# Side-chain changes in a minibinder against a PaaX-like protein

The target was a bacterial protein, the transcriptional repressor PaaX-like central Cas2-like domain-containing protein.

Target sequence: MKKRDFSRKIIKMLSEKPAISLSEIEEKILNDKSTKYALNRSIKGLKDSGLIENIDSGQSKYAKLTKEGKKKAHSIKLECENAVISNTWDGFWRIIILDVEEDRKSEREAIRYLLKKAGFVSVKNSVWISMYPFEYLFTNIKNDLDLTTELMIIVTDKIDKKTEKEFLSLCLTKTE

Starting binder sequence: GKQEYIRRARGYLRRYGDNPQLRGILLSFIDVAEKTDDDFTIRLMSHFIAFYSAYYKKILEAQ

Computed backbone of the complex, before any changes:
């Protein structure tokens, strides 16, 4: 069972305004019967990490991004811009299968880390998807680092309906 | 070695200092390079730096 984490949604909201009252954050996030404890935990985590700070305005408490929070918001915005760019999507999925032998685990983890930073979404441990036309990036990587079946690149416009719905959900939204 | 890739990434940061998205990505890649002496990771990262520098420049110019 996944615990709810609202940290990314809160950061996104705060990147769009100079400050937001805690009441407004609650109203926008608790549209259904979500647990208030999970929201408060997310706010506390952001404060403890130095990403947001409180501003007292007499009657209300407001939150705003710190300098480090603004850096985090830019990283999240890049992930959102990946979704915006996919609105001009050419209709092809880029699927990377990463299957590296156990004695090369550090290389696998380096590739996984950079895939995450590049906005790829993991479907399974070894399968990564993107709408972005990154295939030439990975072709160059395969050639330079002499990778063959350890890093397979598949570009396709043919995927069954159920799988494609899940891919779209994963690539276009993360907070649900 | 890795010092050359780090110098290259820092050069991009000076050149594109007004681009917060690119700056965040390049800082992340510098952080990886500083934490490892692994040649595989450093070479891998040089490809990502080159691609992201060109791709994000292209996207931002189109806006």
């Amino acid at each position: 069972m996944k615990k709810r984490d609202f940290s990314r949604k809160i950061i996104k909201m705060l990147s769009e305004k100079p400050a937001i009252s805690l009441s407004e954050i609650e109203e926008k996030i608790l549209n259904d019967k979500s647990t208030k404890y999970a929201l408060n935990r997310s706010i506390k985590g952001l404060k403890d990490s130095g990403l947001i700070e409180n501003i007292d305005s007499g009657q209300s408490k407001y939150a705003k991004l710190t300098k480090e929070g603004k850096k985090k918001a830019h990283s999240i915005k890049l992930e959102c811009e990946n979704a915006v760019i996919s609105n001009t999507w050419d209709g092809f999925w880029r699927i990377i299968i990463l299957d590296v032998e156990e004695d090369r685990k550090s290389e696998r983890e380096a590739i996984r880390y950079l895939l995450k930073k590049a906005g790829f979404v993991s479907v399974k441990n070894s399968v990564w998807i993107s709408m972005y036309p990154f295939e030439y990036l990975f072709t160059n990587i395969k050639n330079d680092l002499d990778l063959t079946t350890e890093l397979m690149i598949i570009v396709t416009d043919k995927i069954d309906k159920k799988t494609e719905k899940e891919f779209l959900s994963l690539c276009l939204t993360k907070t649900e | 070695g890795k010092q050359e890739y780090i110098r290259r990434a820092r050069g991009y940061l000076r050149r594109y200092g007004d681009n917060p998205q690119l700056r965040g990505i390049l800082l992340s890649f510098i952080d990886v390079a500083e934490k490892t002496d692994d040649d595989f990771t450093i070479r891998l990262m040089s490809h990502f730096i080159a691609f992201y520098s060109a791709y994000y420049k292209k996207i931002l110019e189109a806006q």

All structures and outcomes below were predicted by computation and judged at the binding interface, rather than measured.

## Along binder helix 3

The first mutant combined Q21D with H47V and was predicted to bind worse than the start. Binder Q21, in helix 2, had no consistent partner, whereas H47, in helix 3, had rested against target N140, I141 and D144 and hydrogen-bonded to the last. Valine's side chain cannot make that bond, but the mutant could not be placed reliably, so the cause stayed uncertain. The start remained the working design.

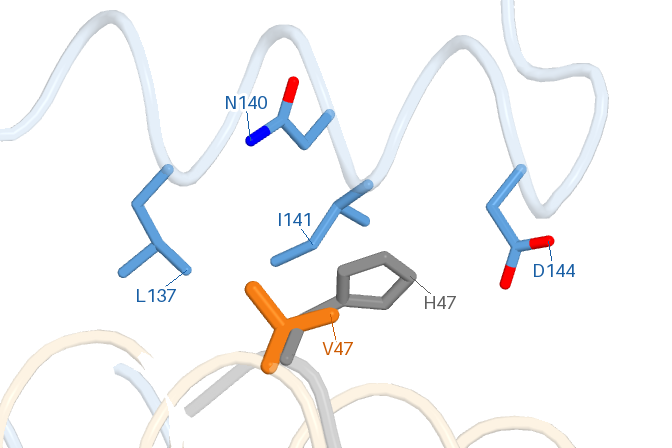
H47V laid onto the earlier pose near target N140, I141 and D144, with the old side chain gray, the new orange and target residues blue. These views use one predicted model apiece and draw its polar contacts as dashes; the description keeps to bonds found in a majority of the models.

T41L with Y52M ranked higher. Binder T41 had only grazed target A110, while the longer, nonpolar leucine lay against both A110 and Y113. The flexible binder M52 settled against target V84 and F134, where tyrosine had made only glancing contacts nearby. Either mutation could have improved the hydrophobic fit, and both were carried forward.

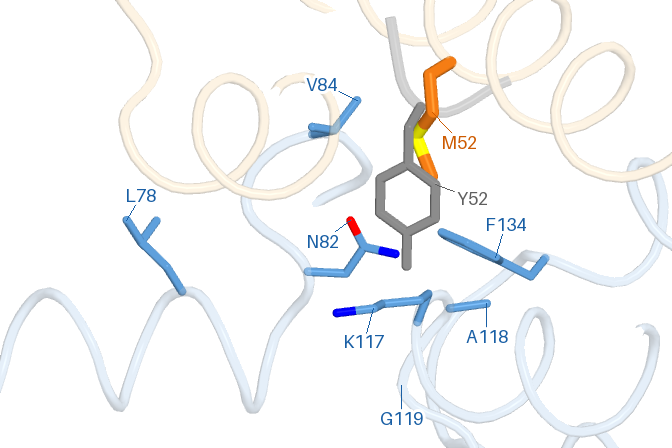
Y52M among target V84, K117, A118 and F134.

F40G brought a large predicted loss. The binder's ring had covered target E107, A110 and L145, and without it no dependable binding arrangement emerged. Glycine offers no side chain and tends to destabilize helices, either of which may have mattered.

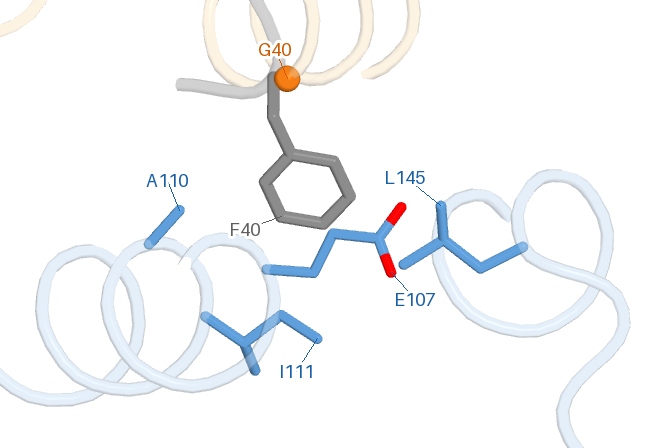
F40G beside target E107, A110 and L145.

L41I with I59K left predicted binding about the same, and neither was kept. Isoleucine, which branches close to the backbone, lost target Y113 and only brushed S106 and A110. The lysine gave up target I85 without finding a lasting partner. The binder also moved, drawing its F40 off target A110 but bringing its L44 against target L145, perhaps in partial compensation.

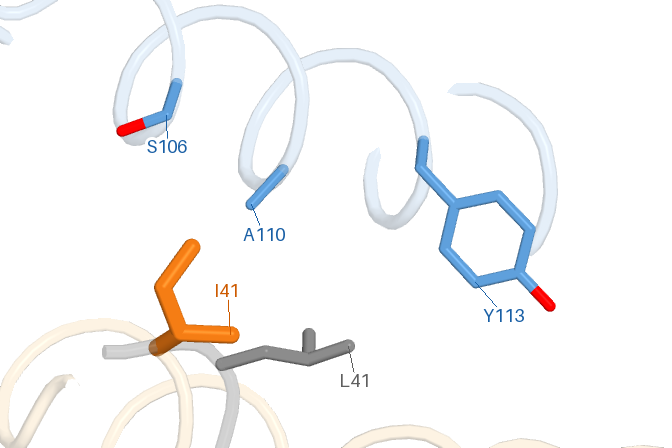
L41I near target S106, A110 and Y113.

The mutant carrying F40Y and F51I ranked far lower. One mutation added a hydroxyl to the ring beside target E107, A110 and L145, and the other removed the ring lying against target F134, Y136 and L137. With no trustworthy model of the complex, their effects could not be separated.

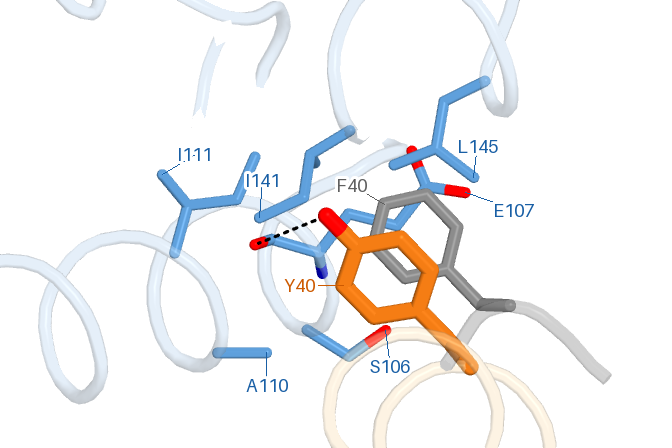
F40Y with target E107, A110, I111 and L145.

Predicted binding was also much weaker with L44W and I59V. Binder L44 had nestled among target A110, I111, L114 and I141, a hydrophobic patch that tryptophan might overcrowd. Valine shortened the side chain that had reached target I85. The mutant's placement was unresolved, so both explanations remained conjecture.

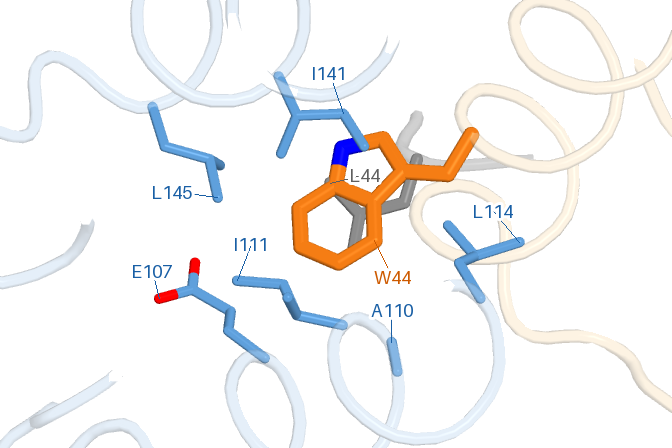
L44W amid target A110, I111, L114 and I141.

## Binder helix 2 and target Y113 and K117

S28E was predicted to bind better and joined the working design. The binder's short serine had scarcely reached target Y113 and K117, but glutamate formed a hydrogen bond to the tyrosine and a salt bridge to the lysine. These bonds probably explained the gain, which came even though binder M52 lost touch with target V84.

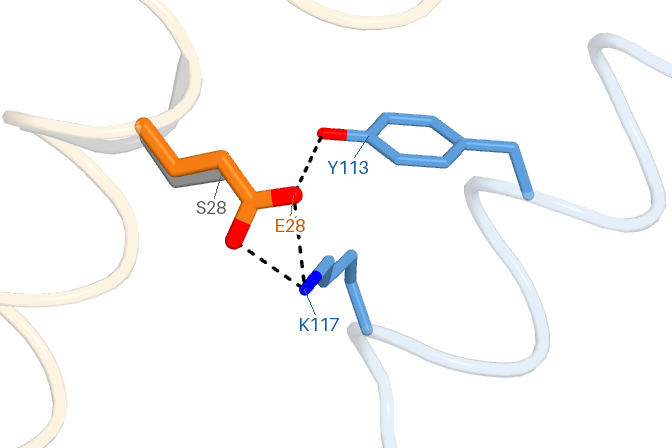
S28E facing target Y113 and K117, with the old binder laid onto the new pose.

With E28Q and L41I, the modelled interaction became far weaker. The neutral glutamine kept a hydrogen bond to target Y113 but lost the salt bridge, and the isoleucine again made only light contact. The binder shifted, and its F29 parted from target Y113 and K117. Because L41I had been tolerated in another pairing, the lost charge was a plausible cause, though it was not isolated.

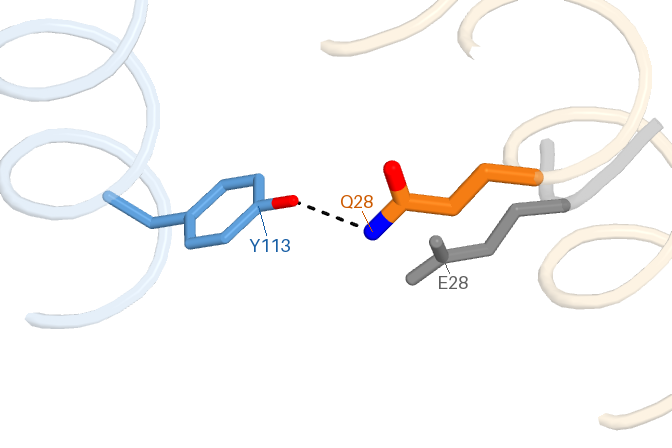
E28Q beside target Y113, with the old binder laid onto the new pose.

## Around the target loop from A83 to I85

Y55E together with I59K gave a large predicted gain, and both entered the working design. Binder Y55 had only skimmed target E81 and I85, whereas glutamate lay against I85. Binder I59, by then resting on target K77, gave way to a lysine that hydrogen-bonded to the backbone of target E81 and A83. Exposed backbone carbonyls are natural partners for lysine's amino group.

Elsewhere, binder Q21 gained a hydrogen bond to the backbone of target V84, binder M52 regained that valine, and binder F51 reached target I85. I59K had formed no such bonds in its earlier pairing, so its role seemed to depend on its surroundings.

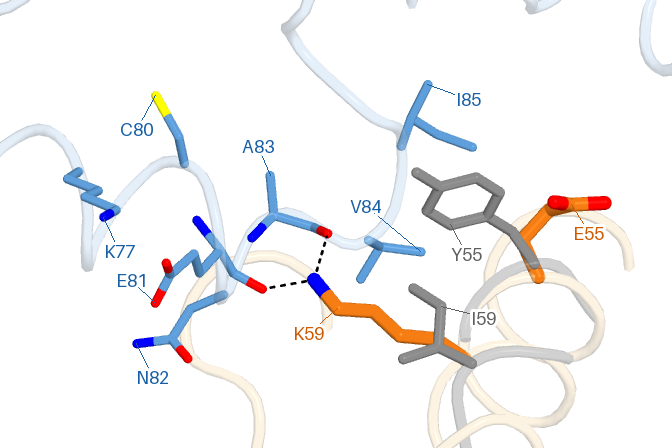
Y55E and I59K near target K77, E81, A83 and I85.

Q21E ranked about level with the working design and was not adopted. Glutamate, like glutamine, hydrogen-bonded to the backbone of target V84, suggesting that this contact tolerated a negative charge.

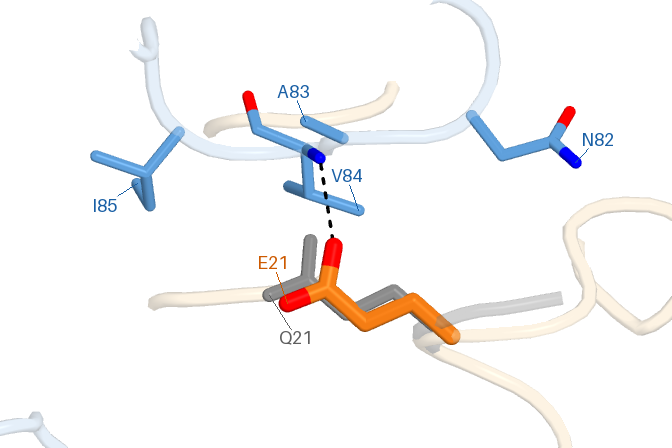
Q21E alongside target N82, A83, V84 and I85.

## The hydrophobic surface near target F134 and L137

F48N was predicted to bind far worse. The binder's phenylalanine had spanned target L114, K117, A118, F134 and L137, of which the small, polar asparagine retained only L114. Binder F29 and L41 lost contacts too, so the ring probably both covered nonpolar surface and steadied its neighbours.

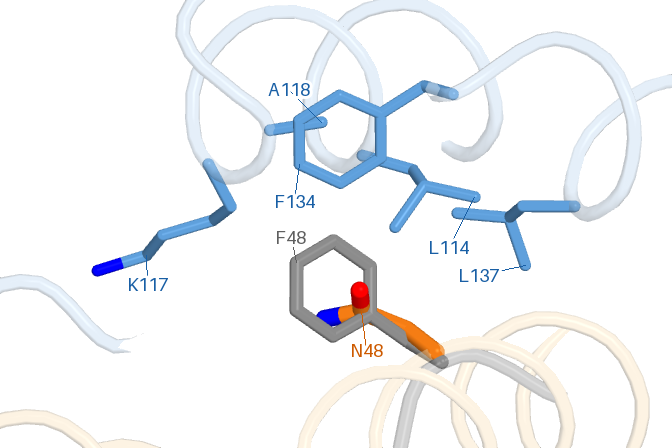
F48N among target L114, K117, A118, F134 and L137.

F51Y with E55Y weakened predicted binding. Binder Y51 kept the old ring's partners, added target Y136 and hydrogen-bonded to the backbone of target P133, while binder Y55 still met target I85. However, binder L44 lost target L114, binder Y56 lost target V84, and binder K59 lost its bond to target A83. These scattered losses may have outweighed the new bond.

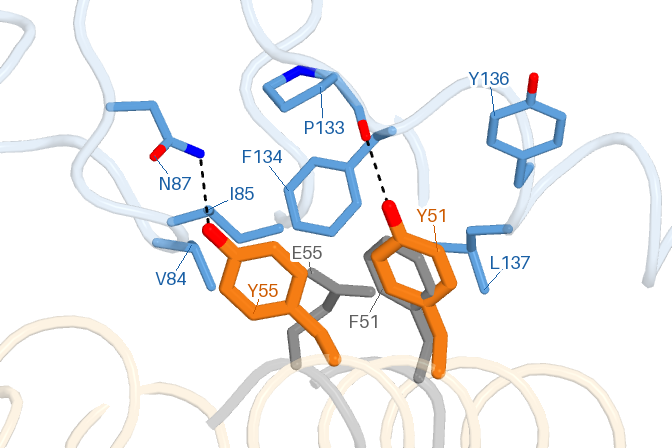
F51Y and E55Y with target I85, P133, F134, Y136 and L137.

## Binder helix 2 and the start of helix 3

Q21L paired with E28D ranked lower. Leucine exchanged the hydrogen bond to the backbone of target V84 for nonpolar contact with A83. Aspartate preserved both bonds to target Y113 and K117. The missing backbone bond was the more visible cost, although the shorter acid could also have fitted less well.

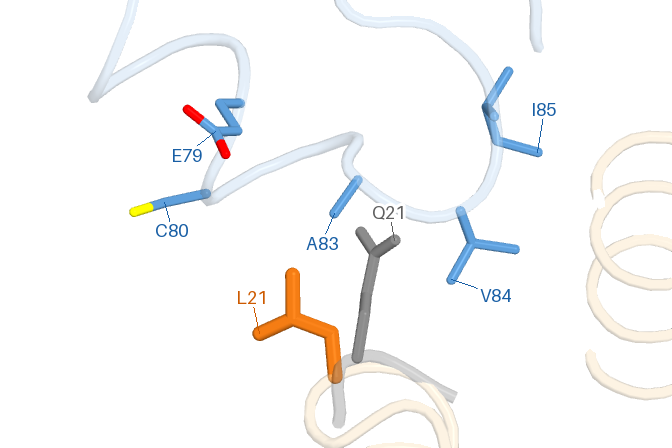
Q21L near target A83, V84 and I85.

F40L with L44Q produced a predicted loss. Binder L40 held on to target E107 and L145 but not A110 or I111. Binder Q44 left target A110, I111 and L114 and hydrogen-bonded to target D144, while binder H47 lost its own bond to that aspartate. Reduced hydrophobic coverage offered a likely explanation for the pair's result.

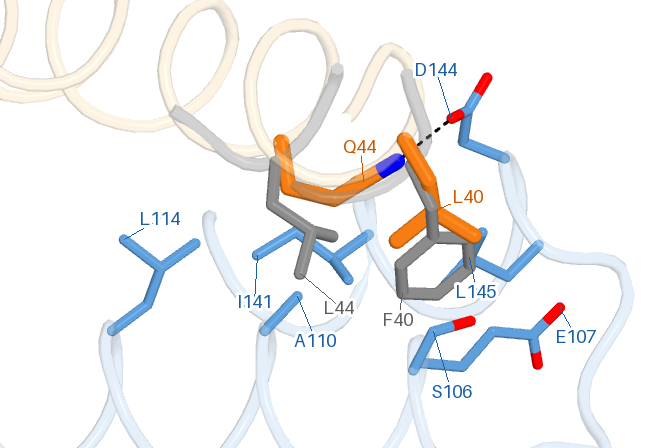
F40L and L44Q beside target E107, A110, L114, D144 and L145.

F40N made little difference to predicted binding and was not retained. Asparagine gave up target A110, I111 and L145, but stayed against E107 and hydrogen-bonded to S106. Binder D38 also bonded to target S106, and binder L44 took over contact with target L145. These interactions apparently made up for the ring, so the earlier glycine result had not shown a need for an aromatic residue.

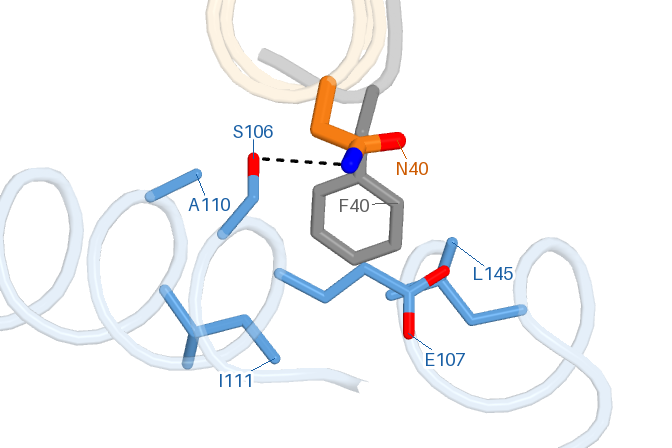
F40N with target S106, E107, A110 and L145.

F29I made the modelled interaction weaker. The binder's ring had lain across target Y113 and K117, whereas isoleucine only just reached Y113. Binder L44 also lost target L114 and binder F51 lost target I85, suggesting that the ring helped seat the wider interface.

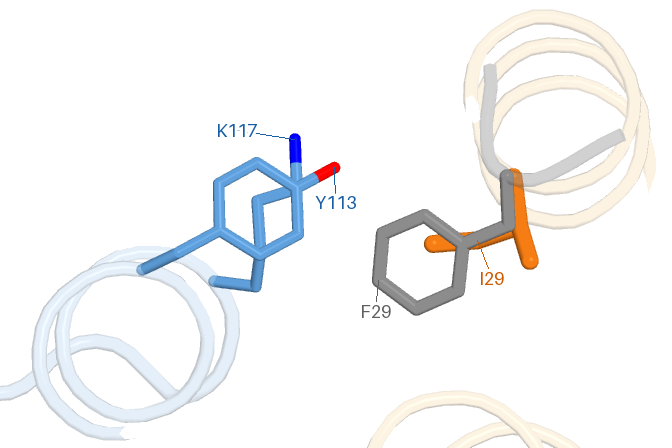
F29I opposite target Y113 and K117.

## What the target wants from a binder

The best design carried S28E, T41L, Y52M, Y55E and I59K. It ranked far higher than the start, and its interface was predicted with confidence.

Final binder sequence: GKQEYIRRARGYLRRYGDNPQLRGILLEFIDVAEKTDDDFLIRLMSHFIAFMSAEYKKKLEAQ

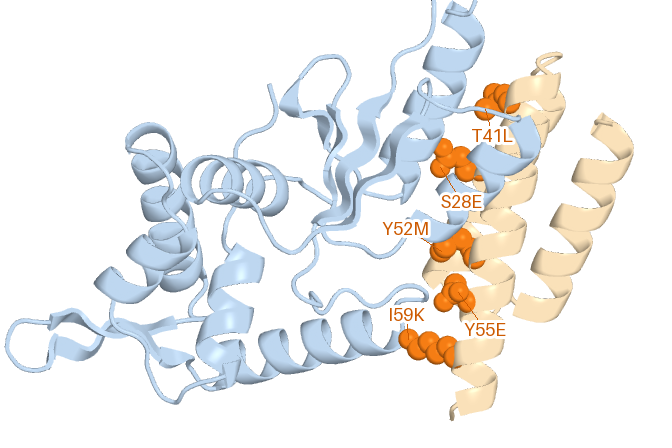
The final complex, with the target pale blue, the binder pale orange and side chains differing from the start as orange spheres.

The predictions favored a hydrophobic face on binder helix 3, with F48 spanning the target surface from L114 to L137 and with L41, L44, F51 and M52 around it. On binder helix 2, they favored an aromatic ring at 29 and glutamate at 28, both facing target Y113 and K117. Single mutations supported binder F48, F29 and E28 most directly.

Around that core, the favored design placed polar groups within reach of partners: binder R43 and H47 at target D144, and binder N19, Q21 and K59 along the target backbone from E81 to V84. Binder E55 and K59 were favored as a pair, as were L41 and M52. Binder position 40 accepted either phenylalanine or a hydrogen-bonding asparagine.

In the binder, the predictions argued against glycine at 40, asparagine at 48 and isoleucine at 29. Paired mutations also cautioned, less conclusively, against a very bulky or polar residue at 44, removal of the charge at 28, and nonpolar replacements at 21 or 47.